Scientist: The target is the ArnR1-like winged helix-turn-helix domain-containing protein from a Nitrososphaeraceae archaeon.

Target sequence: MKNRARNDIIAMILEAAQGRGTSKTKIMFKAYLSTNQLREYLAELLDNGLVKYDEDRKTYQITHKGERYLELYGGMERMIPMDNMKVED

Starting minibinder: MSKEELKREARRLERKMLAYYVKGDPEKAVEAFKEKRKLMKDGVLNEEALKKFKKTFIEIIKE

The two are predicted to dock like this:
Amino acid sequence: MKNRARNDIIAMILEAAQGRGTSKTKIMFKAYLSTNQLREYLAELLDNGLVKYDEDRKTYQITHKGERYLELYGGMERMIPMDNMKVED
Amino acid sequence: MSKEELKREARRLERKMLAYYVKGDPEKAVEAFKEKRKLMKDGVLNEEALKKFKKTFIEIIKE
């Protein structure tokens, strides 16, 4: 999707990084990112502490700050009735 | 401002708020949130969702 906002892509990455975490390959396919885009997003998320890298599992794991981001992101979706897609479905 | 322009600006302010949160600048994130509330006060906001979001946002910023 060419009109995806940066905050939406970040949310997709963080959701994939919940629980057991995620790999670069899974993020690339789930978020529809090029290799260069993936590198840029992961660098930002690592630098700002929204994800951490687990060397043993070879996965990216969401942090507490990342969980908070998802809470803010979800709350904002409910405030404006512009999106009629029924997010809960 | 038309209703559509208000919604577009509200979405822009949401993106700004989240960007400042990511960068670790809670004061600017709060400023963007306040600007959004002021913009949306005149009938385009879900007031109940706003109250819940404000509580969540304040809790998160205090961490």

Colleague: Every structure and every effect on binding described here comes from computation, not experiment.

Scientist: The first design combines Arg11→Gln in binder helix 1 with Lys36→Leu in helix 2. Arg11 rests on the target's Met82, and Lys36 on its Ile80. What happens?

Colleague: The pair is predicted to be beneficial, and this design becomes the parent. Gln11 still meets Met82, while Leu36 grazes the target's Met76 and Met79. Leucine may suit that oily patch better than charged lysine, but this design cannot separate the two mutations.

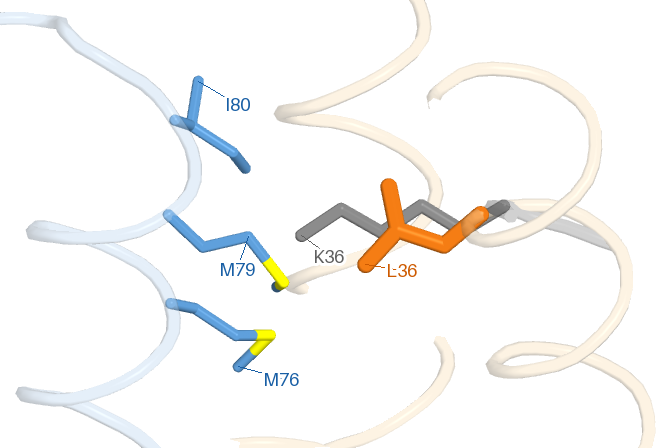
Lys36→Leu near target Met76, Met79 and Ile80, with the old side chain gray, the new one orange and target residues blue. Each close-up shows one of several predicted models, with close polar atoms joined by dashes; a bond that most other predictions lack is treated as absent in the text.

Scientist: Next come Tyr21→Gln in helix 1 and Met40→Tyr in helix 2. Tyr21 lies against target Lys65, Tyr69 and Leu72 and hydrogen-bonds to the Lys65 backbone. Met40 has no consistent contact.

Colleague: This ranks far worse, and the binder can no longer be placed reliably. Losing the ring at 21 is a plausible cause, though Tyr40 could contribute.

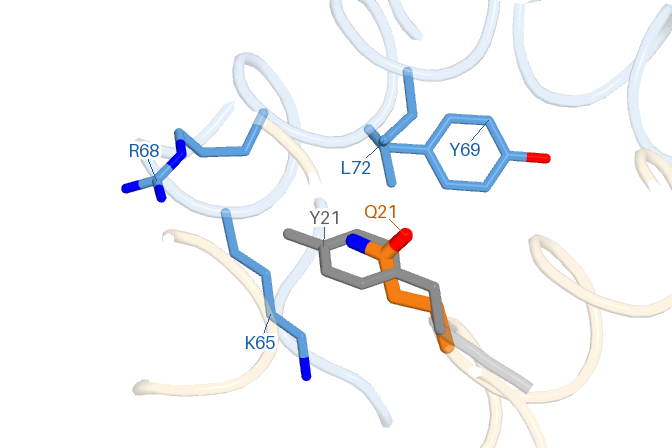
Tyr21→Gln with target Lys65, Arg68, Tyr69 and Leu72.

Scientist: What about Tyr21→Phe, removing just the hydroxyl from that same ring?

Colleague: It is predicted to be neutral, so the parent keeps tyrosine. Phe21 gives up the hydrogen bond but covers target Lys65, Arg68, Tyr69 and Leu72. The ring's packing seems to matter more than the hydroxyl.

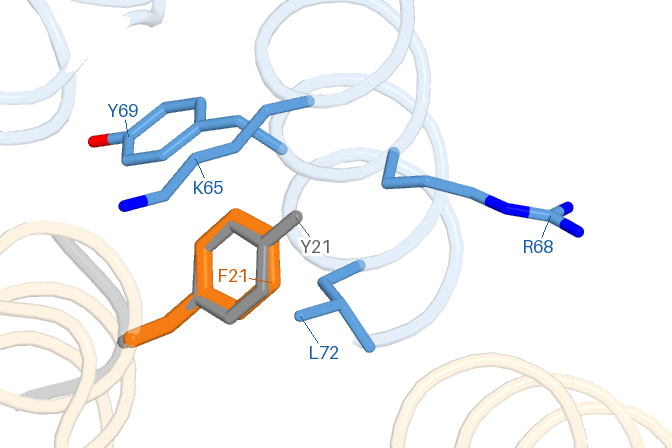
Tyr21→Phe with target Lys65, Arg68, Tyr69 and Leu72.

Scientist: Glu63, at the binder's C-terminus, hydrogen-bonds to target His64 and forms a salt bridge with Arg68. How does Glu63→Ala fare?

Colleague: Worse than the parent. Alanine makes no lasting contact, which suggests that the carboxylate's polar interactions are useful even at the chain's end.

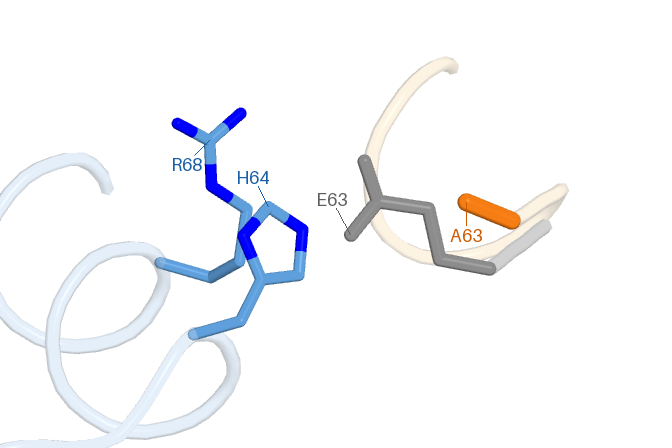
Glu63→Ala with target His64 and Arg68.

Scientist: Take Met17→Tyr in helix 1 with Phe57→Tyr in helix 3. Met17 touches target Met76, and Phe57 touches Leu72.

Colleague: Together they are predicted to be strongly deleterious. Neither tyrosine stays in contact with the target. The binder shifts, bringing its Phe33 onto target Leu72 and breaking the backbone hydrogen bond between its Asn46 and target Met79. Extra bulk or hydroxyl groups may fit poorly in these nonpolar sites, but either mutation could be responsible.

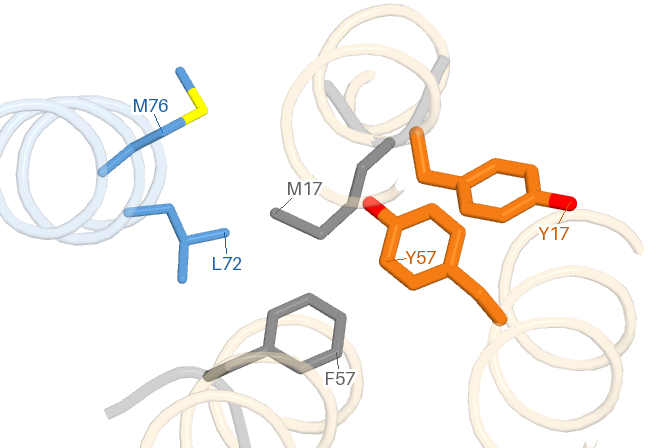
Met17→Tyr and Phe57→Tyr with target Leu72 and Met76.

Scientist: And Glu63→Tyr, putting a ring where the acid engages target His64 and Arg68?

Colleague: That ranks worse. Tyr63 only brushes Arg68. As alanine also falls short, the missing ingredient is probably charge, for which size is no substitute.

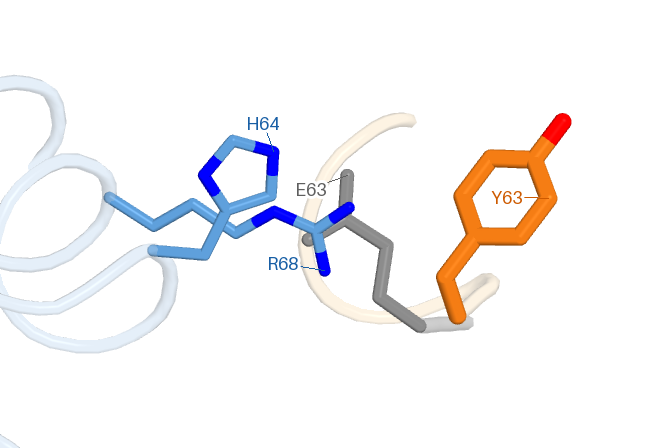
Glu63→Tyr with target His64 and Arg68.

Scientist: Gln11→Arg restores the binder's starting residue, where glutamine now leans on target Met82. What is the result?

Colleague: It ranks better and becomes the parent. Arg11 now lies against target Ile80, perhaps helped by its longer hydrocarbon stem. Only Lys36→Leu separates this design from the start, so the earlier gain can be credited to leucine.

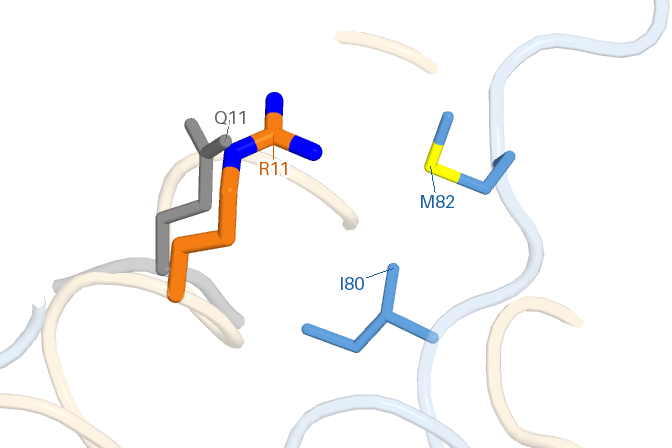
Gln11→Arg with target Ile80 and Met82.

Scientist: Further along helix 1, Arg15 lies across target Ala5 and Asn7. What does Arg15→Asn do?

Colleague: The mutation is predicted to be deleterious. Asn15 hydrogen-bonds to Asn7, but the Ala5 contact goes, and binder Arg11 leaves target Ile80. One new hydrogen bond apparently cannot replace the long side chain's packing.

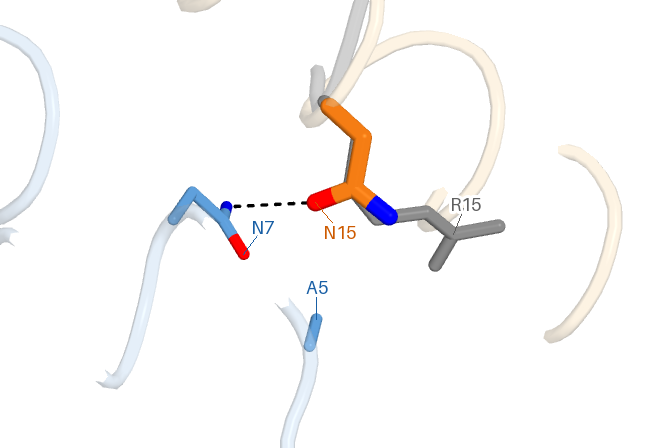
Arg15→Asn with target Ala5 and Asn7.

Scientist: In helix 3, consider Ala49→Gly with Thr56→Val. Ala49 sits against target Arg78 and Met79, while Thr56 just reaches Glu71.

Colleague: The design ranks much worse. Gly49 hardly meets either partner, Val56 remains marginal, and binder Asn46 stops packing against Met79. Glycine removes a methyl group and tends to loosen helices, making it the likelier culprit, though its effect is not isolated.

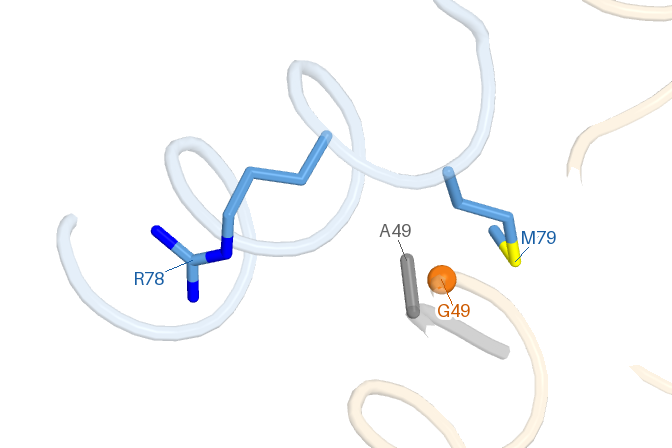
Ala49→Gly with target Arg78 and Met79.

Scientist: How about Tyr21→His, at the ring that contacts target Lys65, Tyr69 and Leu72?

Colleague: It ranks worse. His21 keeps the hydrogen bond to the Lys65 backbone and still touches Tyr69 and Leu72, but it loses the packing on Lys65, and the binder shifts. Given that phenylalanine is tolerated, the site seems to prefer a larger, less polar ring.

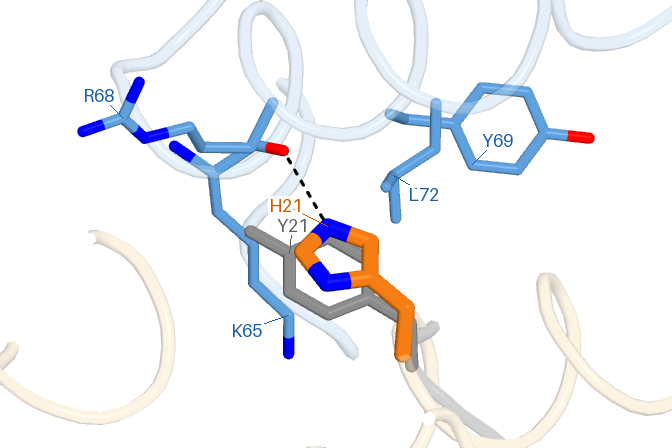
Tyr21→His with target Lys65, Arg68, Tyr69 and Leu72.

Scientist: In the current parent, Leu36 rests on target Met79. What follows from Leu36→Ala?

Colleague: A strongly deleterious effect is predicted. Ala36 only skims target Met76. Binder Met40 takes up contact with Met79, but Lys7 and Glu14 lose their packing on target Ile80. With both lysine and alanine behind leucine, this position probably needs nonpolar bulk.

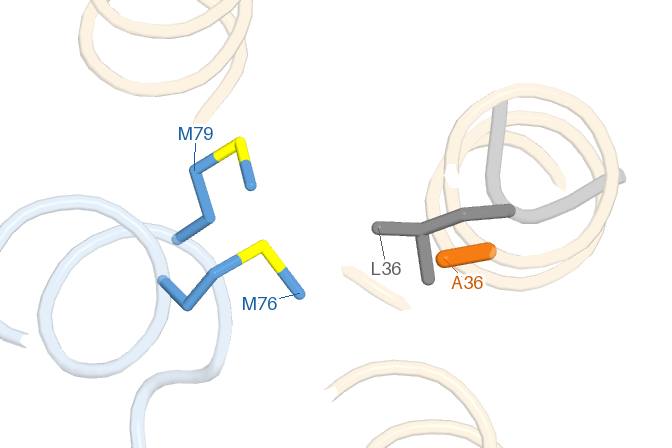
Leu36→Ala with target Met76 and Met79.

Scientist: Val22 in helix 1 nestles among the target's Glu44, Asn48, Leu50 and Tyr69, and its backbone hydrogen-bonds to Lys65. What about Val22→His?

Colleague: It ranks far worse. His22 keeps those contacts, reaches target Leu45 and hydrogen-bonds to Asn48, while neighboring Tyr21 loses its bond to Lys65. That bond looks dispensable from the phenylalanine design, so crowding or burial of a polar ring is the more likely explanation.

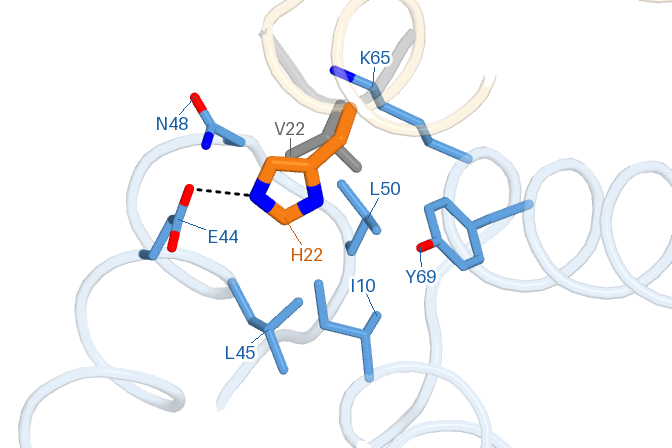
Val22→His with target Glu44, Leu45, Asn48, Leu50, Lys65 and Tyr69.

Scientist: Suppose Phe57→Trp enlarges the binder's ring against target Leu72.

Colleague: That is predicted to be highly deleterious. Trp57 still touches Leu72, but binder Lys7 and Arg11 stop packing on target Ile80, which Leu36 now meets. The larger ring may disturb how the helices sit, though the local contacts do not explain the drop.

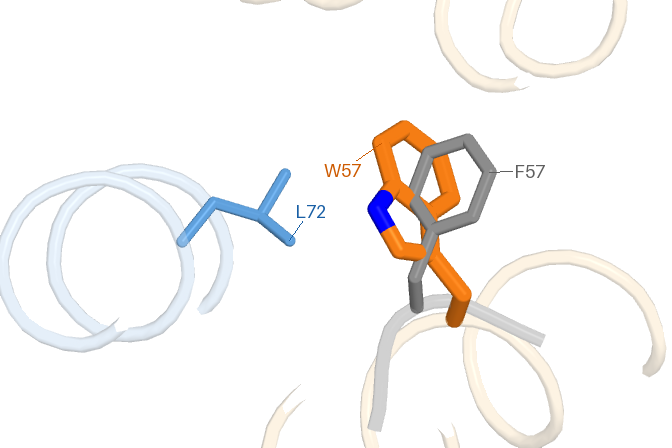
Phe57→Trp with target Leu72.

Scientist: What of Lys3→Arg and Lys7→Arg in helix 1? Lys3 has no regular partner, while Lys7 touches target Ile80 and forms a salt bridge with Asp83.

Colleague: The pair is predicted to be neutral, and the parent stays. Arg3 remains unengaged, and Arg7 only grazes target Pro81. The Asp83 salt bridge therefore seems to add little.

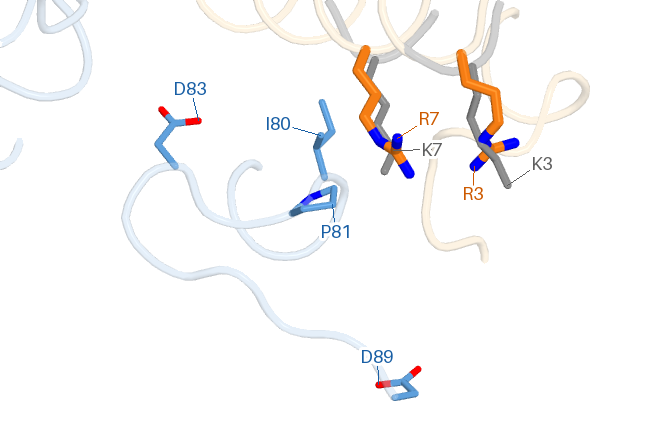
Lys7→Arg and Lys3→Arg with target Ile80, Pro81, Asp83 and Asp89.

Scientist: Now Lys3→Ile with Glu63→Thr, changing the unengaged lysine and the acid that pairs with target His64 and Arg68.

Colleague: This design ranks worse. Neither new residue holds a target contact. Ile3 cannot be ruled out, but the result matches the other replacements of Glu63, all of which remove its charge.

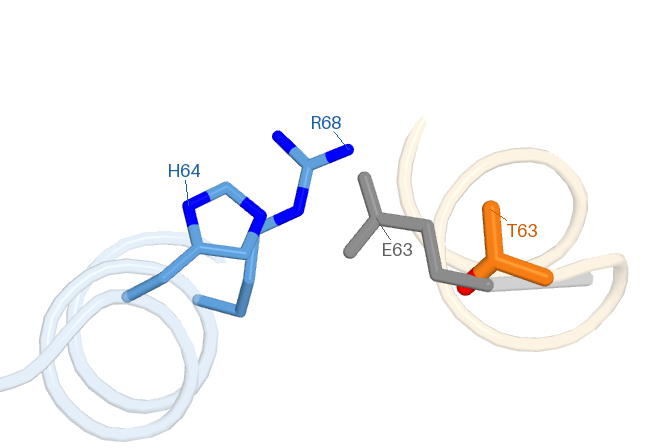
Glu63→Thr with target His64 and Arg68.

Scientist: Ile60 in helix 3 presses against target Arg68 and Leu72. How does Ile60→Leu compare?

Colleague: It ranks far worse. Leu60 touches the same residues, while binder Leu36 loses target Met79 and binder Leu45 gains Ile80. The branching of the side chain may matter, but the contacts give no clear reason for so large a change.

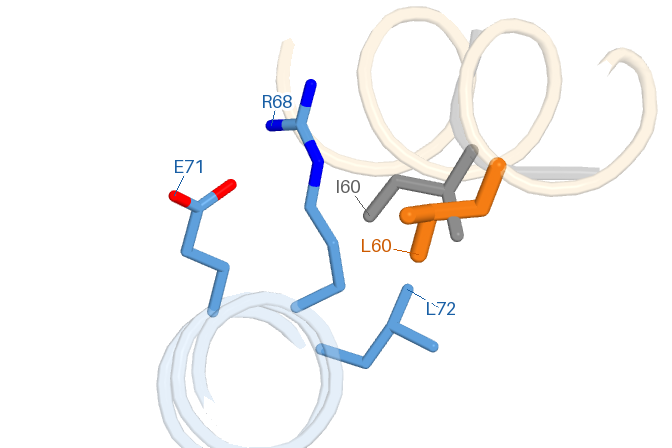
Ile60→Leu with target Arg68, Glu71 and Leu72.

Scientist: Asn46, in the loop before helix 3, packs against target Met79, and their backbones share a hydrogen bond. What about Asn46→Arg?

Colleague: It is predicted to be deleterious. Arg46 keeps both interactions and reaches target Pro81, but binder Leu18 loses Met76 and Lys7 stops packing on Ile80. The added contact at the rim may come at the expense of central packing.

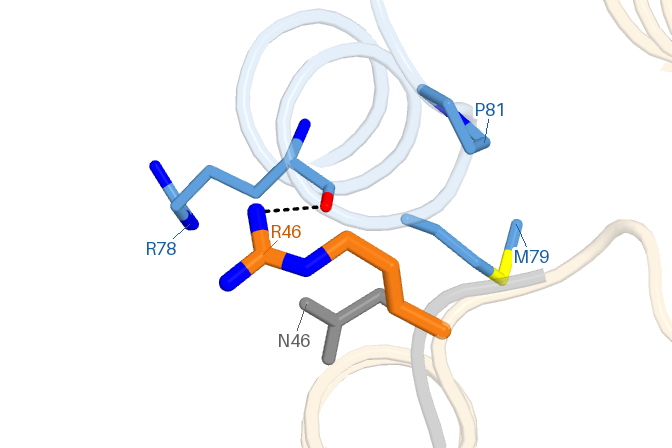
Asn46→Arg with target Arg78, Met79 and Pro81.

Scientist: Which design is best overall?

Colleague: The one carrying Lys36→Leu alone. It ranks far better than the start, and its predicted interface is confident.

Final sequence: MSKEELKREARRLERKMLAYYVKGDPEKAVEAFKELRKLMKDGVLNEEALKKFKKTFIEIIKE

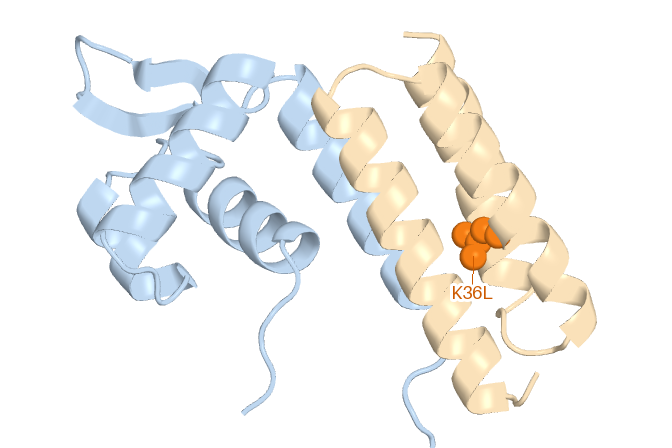
The whole final complex, with the target pale blue, the binder pale orange and the side chain that differs from the start as orange spheres.

Scientist: So what does this target want from a binder?

Colleague: The predictions favor close nonpolar packing along the target's Tyr69, Leu72, Met76, Met79 and Ile80. Binder Leu18 and Phe53 are central in the modelled complex, although neither is varied here. Around them, the favored choices are leucine at 36, tyrosine or phenylalanine at 21, compact valine at 22, phenylalanine at 57 and isoleucine at 60. Met17 and Ala49 look worth keeping, on evidence from paired mutations only.

At the edges, the predictions favor long arginines at 11 and 15, asparagine at 46, and glutamate at 63 facing target His64 and Arg68. They argue against shrinking 36, putting histidine at 21 or 22, enlarging 57, reshaping 60 or removing the charge at 63. An extra contact or hydrogen bond is no guarantee of better predicted binding when the surrounding fit suffers.